# Mutations in a minibinder against a VapC family toxin

The target was a type II toxin-antitoxin system VapC family toxin from Actinomycetes.

Target sequence: MIYLDTSAVVKLLRRETETDALVKHLDAHPDHNLLTSALTTVEATRALTAIGAADVAARAIRRSDHIEIGDSTIPAVSVTATVLDLARTVPPAVLRSLDAIHLATALLAGDDLHHLITYDKRMIAAAEAVGLRTSTPS

Starting minibinder: DDEEGLRALRYWLEKYKKDPDNDAAAWLAFRLARILGAESIYDEFFDDEEDYRRFKERAERFWREFYR

A model of the two together, with the target as the first chain:
């Protein structure tokens, strides 16, 4: 699986400079299903609303357990007690709580996870330090 | 009692066993075992007290280096 945090999902829902490179990267990994967090449904809706794209969010995100992108559906994993317990202590200490939840969710995918896609430099550094491969297609 | 968490715990323990220099895998396995209350799993992965002690020291080293 390939884990997408909110920074990556938003680029698939509304075109940005990096969107074409991101789509090309995903098309190069057709044997890997996509994954995100239920947290992404909240963060993406709020981010899209802030830039006047609330209608995009409403079409893509109908419930907290998945995100519709084109003809694909990305599962949004629940924020369980185990996710929260891991997120409390995942290094570094300065990592923001929401980023720690994304990182913990990706770590719990275990052997199913191929890599994490993020555009946040702090997330890249944190993920690689705990042994996750990252990609930032641009 | 978290089936997904137990699969992740086994994965990170196996990753450490294949590469004992992987301090991050040691810490993740150590942390997950405590979160899940599944420290008995160590009996399946470590042959003796020395192997377990080394695993624990690597987990603690990673935490000190990276969380500070």
């Amino acid at each position: 699986m390939i884990y997408l945090d909110t920074s990556a999902v938003v680029k698939l829902l509304r075109r940005e400079t990096e969107t074409d490179a991101l789509v090309k990267h995903l098309d190069a990994h057709p044997d890997h299903n996509l994954l995100t967090s239920a947290l992404t449904t909240v963060e993406a809706t709020r981010a899209l609303t802030a830039i006047g794209a609330a209608d995009v969010a409403a079409r893509a995100i109908r419930r907290s357990d998945h995100i519709e992108i084109g003809d694909s559906t990305i599962p949004a994993v629940s924020v369980t007690a185990t996710v929260l317990d891991l997120a409390r202590t995942v290094p570094p200490a300065v990592l923001r709580s929401l980023d720690a939840i994304h990182l913990a969710t990706a770590l719990l995918a275990g052997d199913d996870l191929h890599h994490l896609i993020t555009y946040d430099k702090r997330m890249i550094a944190a993920a690689e330090a705990v042994g996750l491969r990252t990609s930032t297609p641009s | 009692d978290d089936e997904e968490g137990l699969r992740a715990l086994r994965y990170w323990l196996e990753k450490y066993k294949k590469d004992p220099d992987n301090d991050a895998a040691a810490w993740l396995a150590f942390r997950l075992a405590r979160i899940l209350g599944a420290e008995s799993i160590y009996d399946e992965f470590f042959d003796d007290e020395e192997d377990y002690r080394r695993f624990k020291e690597r987990a603690e080293r990673f935490w000190r280096e990276f969380y500070r």

All structures and binding effects described here were computed, and none was measured.

## Tyrosine at 27, tryptophan at 31

Two mutations were made in the binder's second helix: tyrosine in place of Trp27 and tryptophan in place of Arg31. The predicted outcome for binding was a decline, so the starting design remained the parent sequence, the best so far. Trp27 had rested against the target's Thr89, Val90 and Pro91, while Arg31 had hydrogen-bonded to Thr89. The variant could not be placed reliably on the target, and either mutation might have been responsible.

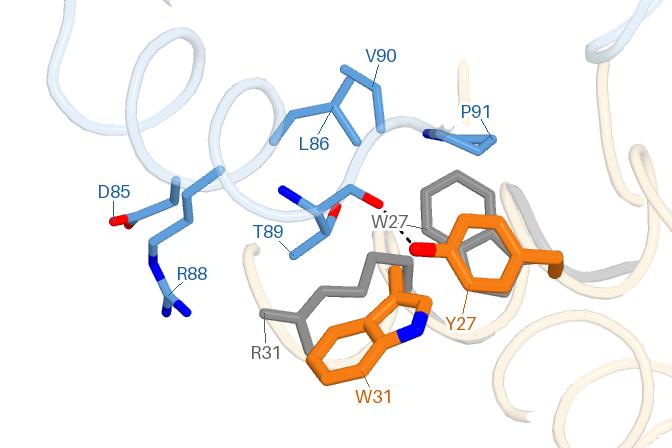
Tyrosine in place of Trp27 and tryptophan in place of Arg31 near target Asp85, Thr89 and Pro91, with old side chains gray, new ones orange and target residues blue. The close-ups each come from a single predicted structure, whose polar contacts are dashed; some don't hold up in repeat predictions, and the text doesn't count them.

## Arginine at 4 and 24, tyrosine at 27, leucine at 35

A variant with arginine in place of Glu4 and Ala24, tyrosine in place of Trp27 and leucine in place of Ile35 was predicted to be a far weaker binder. No dependable complex emerged. Ala24 had lain against the target's Val130, a nonpolar contact that may suit a long, charged arginine poorly, though no mutation could be blamed individually.

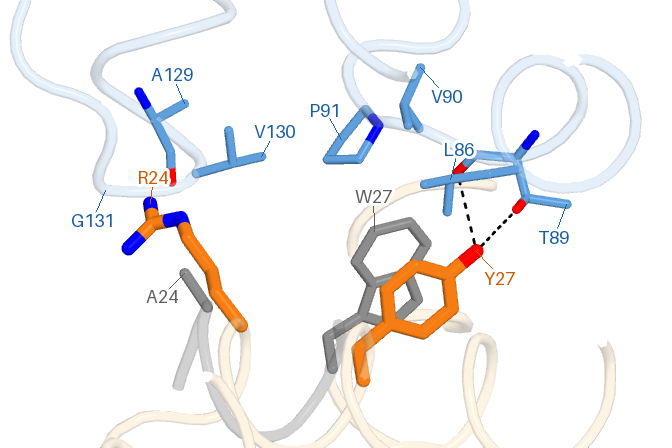
Tyrosine in place of Trp27 and arginine in place of Ala24, with target Thr89, Pro91 and Val130.

## Lysine at 31, asparagine at 35

Lysine in place of Arg31 and asparagine in place of Ile35 made the binder inferior to the parent sequence in predicted binding. Its position became uncertain. Ile35 had covered the target's Thr82, Asp85 and Leu86. Asparagine offers less nonpolar surface, and lysine keeps arginine's charge without its broad hydrogen-bonding group, so both may have mattered.

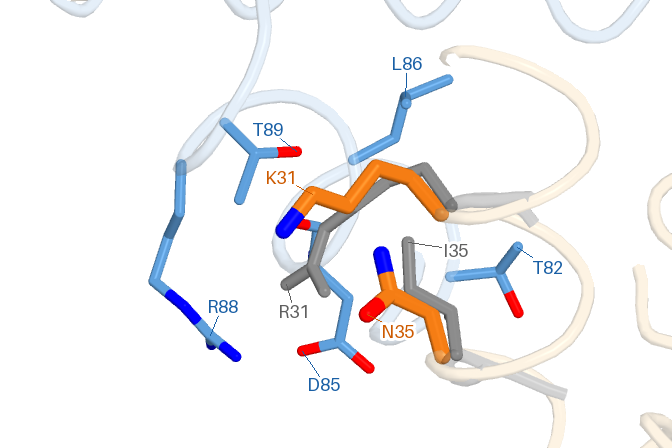
Lysine in place of Arg31 and asparagine in place of Ile35, with target Thr82, Asp85, Leu86 and Thr89.

## Asparagine at 67

The binder's fourth helix received asparagine in place of Tyr67. Predicted binding was essentially unchanged, and the mutation was not kept. The ring had touched the target's Thr89, Val90, Pro91 and Ala93, whereas asparagine hydrogen-bonded to the Ala93 backbone. That bond may have offset the lost packing, which included binder Phe62's contact with target Ala129.

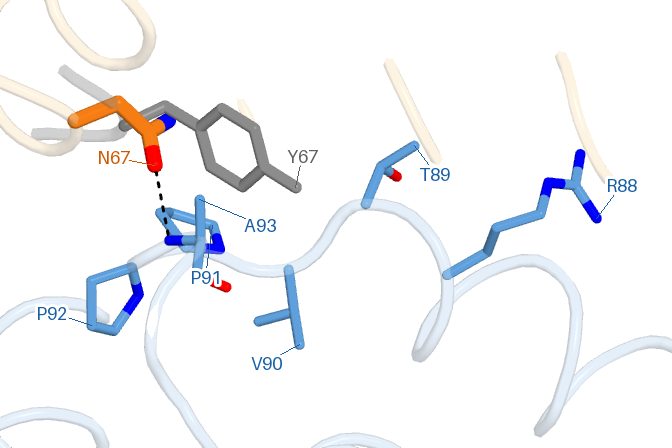
Asparagine in place of Tyr67, beside target residues Arg88 to Ala93.

## Glutamate at 40, alanine at 58, glutamine at 66, asparagine at 67

With glutamate in place of Ser40, alanine in place of Arg58, glutamine in place of Phe66 and asparagine in place of Tyr67, the variant was a stronger predicted binder. It became the parent sequence. Binder positions 40 and 58 had no lasting target contact before or after. Gln66 kept phenylalanine's contact with target Pro91 but lost Ala129, and Asn67 only grazed Ala93. These sparser contacts did not explain the gain.

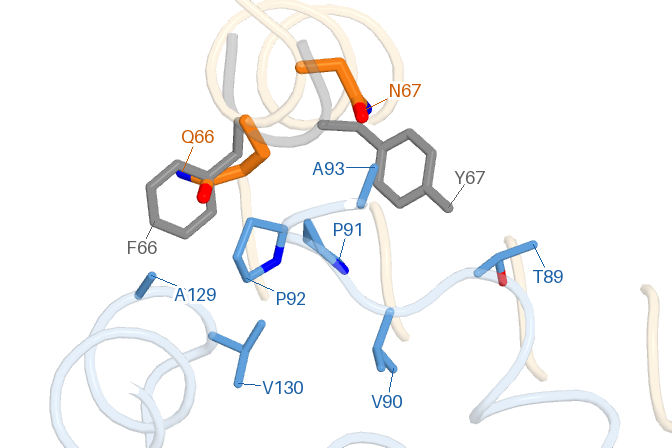
Asparagine in place of Tyr67 and glutamine in place of Phe66, with target Pro91, Ala93 and Ala129.

## Asparagine at 32

Asparagine in place of Leu32, in the second helix, left the binder far inferior in predicted binding. No reliable arrangement was found. Leucine had only brushed the target's Leu86 and Leu108, so it may have served partly to support the binder's own fold, a role for which a polar amide is poorly suited.

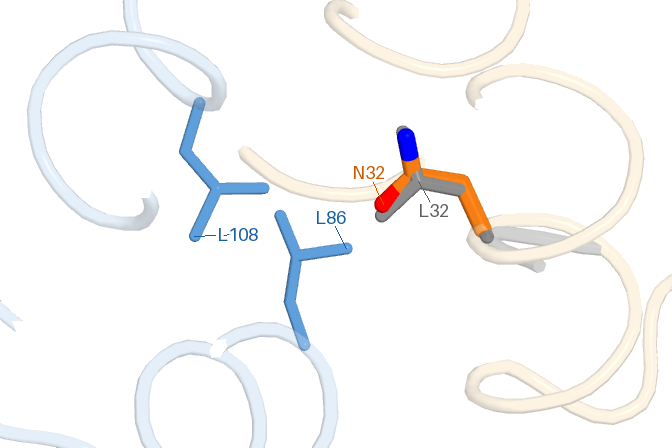
Asparagine in place of Leu32, overlaid on the parent's pose, with target Leu86 and Leu108.

## Isoleucine at 5, lysine at 31

The next mutations put isoleucine in place of Gly5 and lysine in place of Arg31. The predicted outcome was a steep decline in binding, with no settled complex. Gly5 had skimmed the target's Leu108, where a branched side chain might not fit. Lysine may also have disrupted the hydrogen bond to target Thr89.

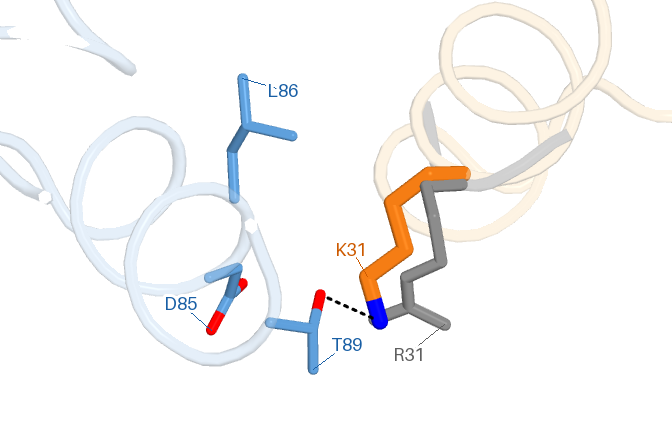
Lysine in place of Arg31, with target Asp85, Leu86 and Thr89.

## Valine at 35

The variant with valine in place of Ile35 was predicted to bind more weakly. Valine, one carbon smaller, still met the target's Thr82 and Asp85 but no longer reached Leu86. Binder Arg31 gained packing against target Thr89, apparently too little to replace that hydrophobic contact.

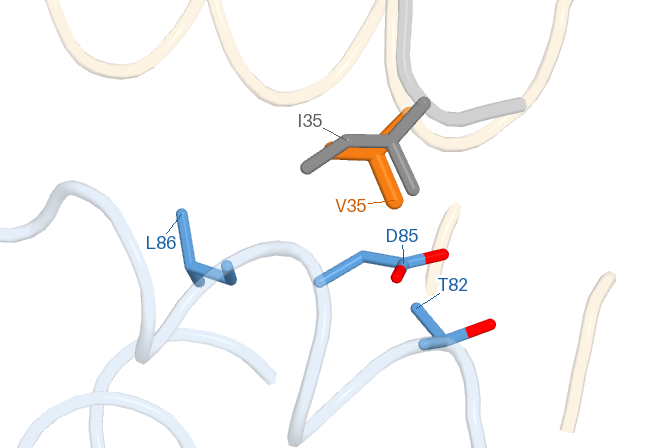
Valine in place of Ile35, with target Thr82, Asp85 and Leu86.

## Glutamine at 2, methionine at 27, arginine at 66, glycine at 67

Glutamine in place of Asp2, methionine in place of Trp27, arginine in place of Gln66 and glycine in place of Asn67 made predicted binding far poorer than the parent's. The binding geometry was unresolved. One plausible cause was that flexible methionine could not replace the broad tryptophan ring over target Thr89, Val90 and Pro91.

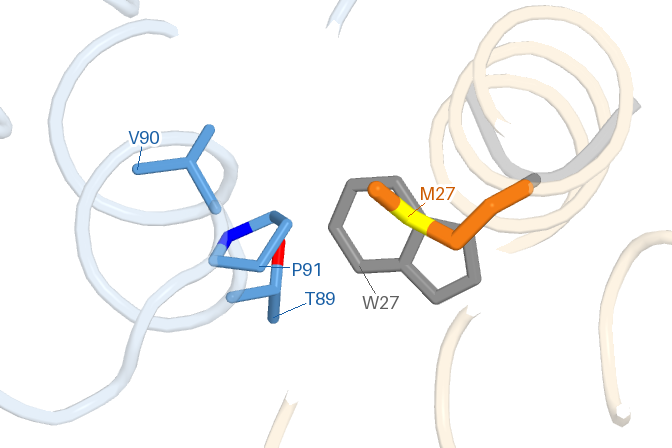
Methionine in place of Trp27, with target Thr89, Val90 and Pro91.

## Isoleucine at 4, leucine at 12, lysine at 31, tyrosine at 66

The binder received isoleucine in place of Glu4, leucine in place of Trp12, lysine in place of Arg31 and tyrosine in place of Gln66. Predicted binding fell sharply, and no trustworthy complex formed. Trp12, in the first helix, had hydrogen-bonded to the backbone of target Leu107, which leucine's side chain cannot do. Arg31's bond to target Thr89 was also at risk, so the cause remained ambiguous.

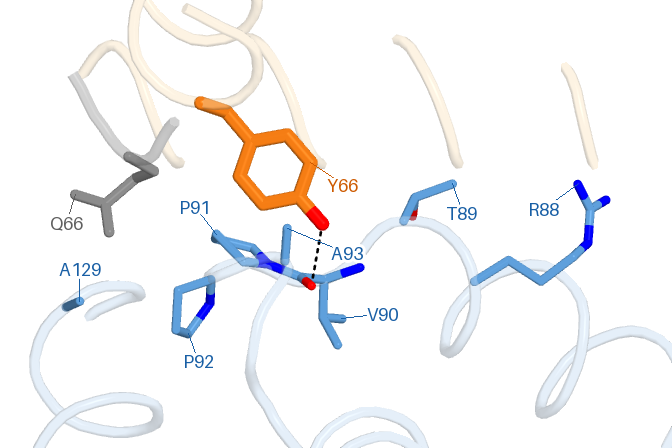
Tyrosine in place of Gln66, with target Pro91, Pro92 and Ala129.

## Leucine at 1 and 62

Carrying leucine in place of both Asp1 and Phe62, the variant was a weaker predicted binder. Position 1 lost a faint contact with target Thr80. In the fourth helix, Phe62 had spanned the target's Pro91, Ala129 and Val130, but leucine merely grazed Pro91 and Ala129. This loss probably outweighed new hydrogen bonds from binder Asp2 and Asn67 to target Thr82 and the Ala93 backbone, respectively.

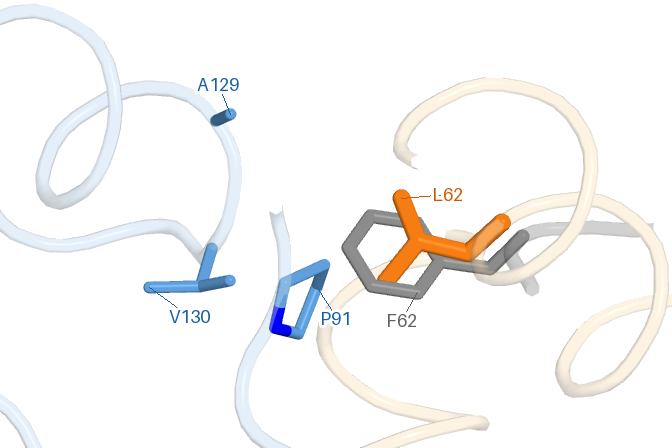
Leucine in place of Phe62, with target Pro91, Ala129 and Val130.

## Aspartate at 4, leucine at 11, serine at 32, proline at 35

Aspartate in place of Glu4, leucine in place of Tyr11, serine in place of Leu32 and proline in place of Ile35 left the binder far inferior in modelled binding. It could not be positioned with confidence. Tyr11 had lain along the target's loop at Gly110 and Asp111. Besides removing that ring, the variant again made position 32 polar and put a helix-breaking proline in the second helix, and any of these could have hurt.

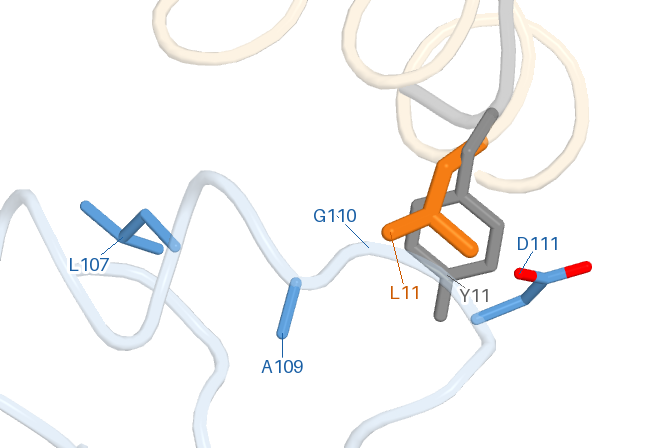
Leucine in place of Tyr11, overlaid on the parent's pose, with target Leu107, Gly110 and Asp111.

## Leucine at 8

One mutation was made in the first helix: leucine in place of Ala8. The predicted outcome for binding was a large decline. Alanine had sat against the target's Leu108, and the variant found no convincing placement. The extra bulk probably hindered the helix's close approach.

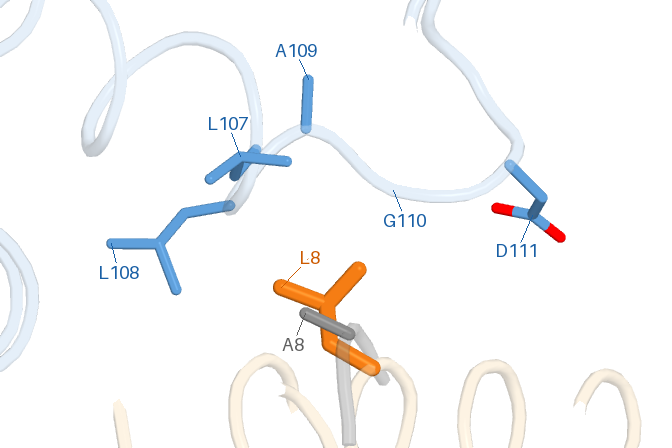
Leucine in place of Ala8, beside target residues Leu107 to Asp111.

## Tyrosine at 12

The variant with tyrosine in place of Trp12 was predicted to be a far stronger binder and became the parent sequence. Tyrosine retained both the packing against target Leu107 and the hydrogen bond to its backbone, while giving up Leu132. The smaller ring may have fitted more comfortably, although the contacts did not account for so large a gain.

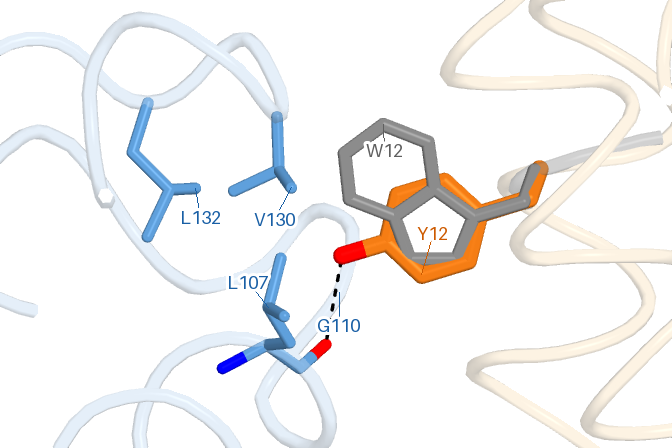
Tyrosine in place of Trp12, with target Leu107, Gly110, Val130 and Leu132.

## Leucine at 8, threonine at 31

Leucine in place of Ala8 and threonine in place of Arg31 made the binder far inferior in predicted binding. Leu8 did meet target Leu108, but binder Tyr11 lost target Gly110 and Tyr12 lost its hydrogen bond, consistent with a displaced first helix. Short Thr31 only skimmed target Leu86 and Thr89, without arginine's hydrogen bond. Binder Ile35 also lost target Thr82, while Asn67 gained Pro92.

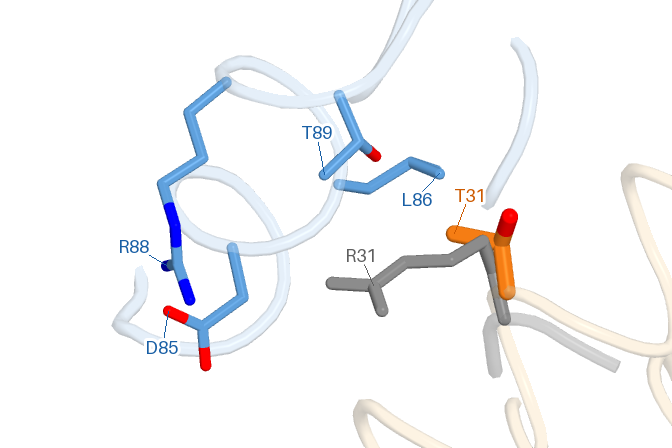
Threonine in place of Arg31, with target Asp85, Leu86, Arg88 and Thr89.

## Glutamine at 4

The first helix received glutamine in place of Glu4. Predicted binding hardly changed, and the parent sequence stayed. Glutamate had leaned against the target's Leu108, whereas glutamine, whose amide can donate a hydrogen bond, bonded to that residue's backbone. Alone, the bond brought no evident benefit.

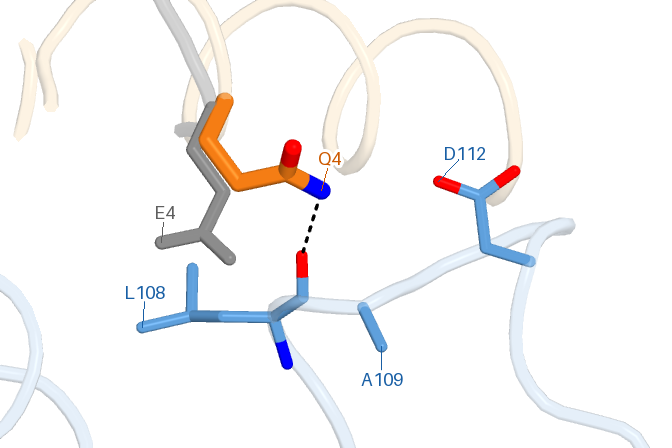
Glutamine in place of Glu4, with target Leu108, Ala109 and Asp112.

## Glutamine at 4, phenylalanine at 63

With glutamine in place of Glu4 and phenylalanine in place of Trp63, the variant was a stronger predicted binder and became the parent sequence. Gln4 again bonded to the target's Leu108 backbone. Phe63 touched target Pro91 as well as Thr89, which tryptophan had already reached, and binder Arg31 gained a hydrogen bond to the target's Asp85 backbone. Because glutamine alone had been neutral, the gain probably came from Phe63 or from the pairing.

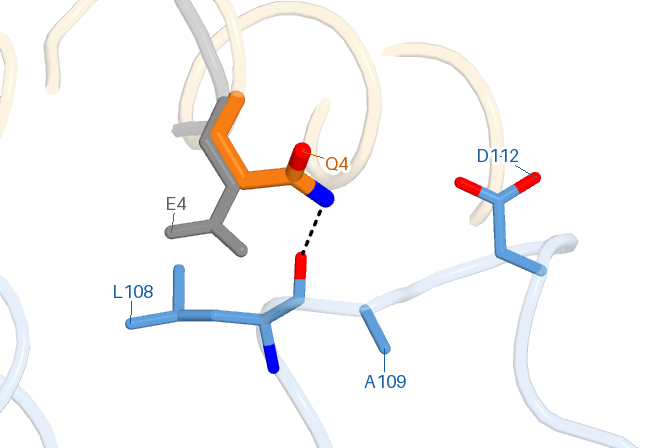
Glutamine in place of Glu4 in the double variant, with target Leu108, Ala109 and Asp112.

## Glutamate at 6, leucine at 55

Glutamate in place of Leu6 and leucine in place of Phe55 left the binder on par with the parent sequence in predicted binding, and neither was kept. These positions, in the first and fourth helices, had no persistent target contact before or after, which probably explained their tolerance.

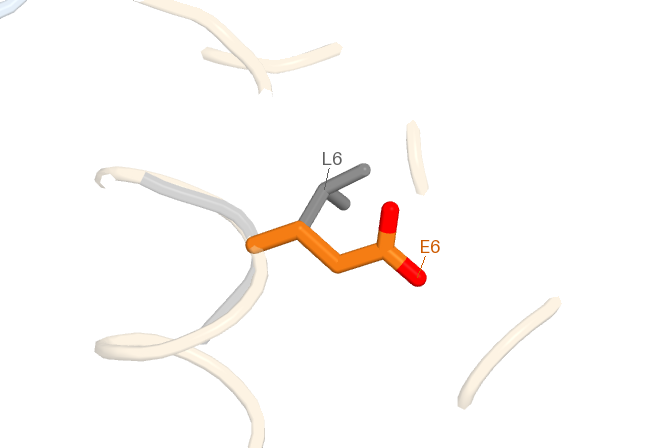
Glutamate in place of Leu6, with no target residue near enough to be drawn.

## What the target wanted from a binder

The best design carried Gln4, Tyr12, Glu40, Ala58, Phe63, Gln66 and Asn67. It was predicted to bind far better than the starting design, through a confidently modelled interface.

Final sequence: DDEQGLRALRYYLEKYKKDPDNDAAAWLAFRLARILGAEEIYDEFFDDEEDYRRFKEAAERFFREQNR

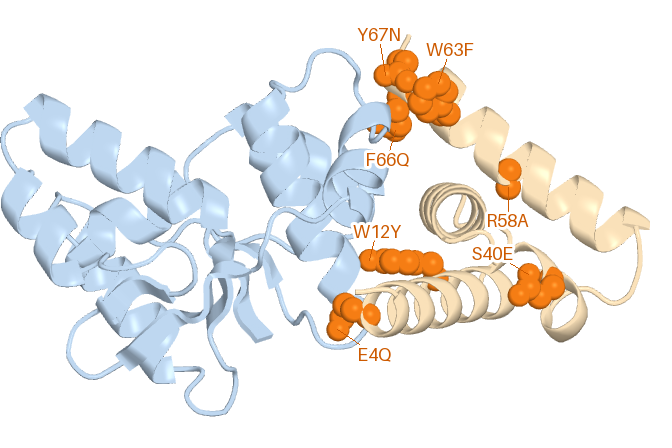
The whole final complex, with the target pale blue, the binder pale orange and side chains that differ from the start as orange spheres.

Around the target's Leu107 and Leu108, the predictions favored a small Ala8 and a Tyr12 that combined packing with a backbone hydrogen bond. Binder Tyr11 covered target Gly110 and Asp111, and Leu28 and Ala24 supplied nonpolar contacts to target Leu107 and Val130, respectively, though none of these was tested alone.

Around the target's Thr89 and Pro91, the predictions favored the binder's aromatic Trp27, Phe62 and Phe63, with polar residues acceptable at 66 and 67. Binder Ile35 supplied the reach to target Leu86. Arg31 hydrogen-bonded to target Asp85 and Thr89 despite the like charge of nearby Arg88. Every variant replacing Trp27 or Arg31 fared worse, although always with other mutations present.

The clearest changes to avoid, according to the predictions, were added bulk at binder position 8, a polar residue at 32 and a shorter side chain at 35.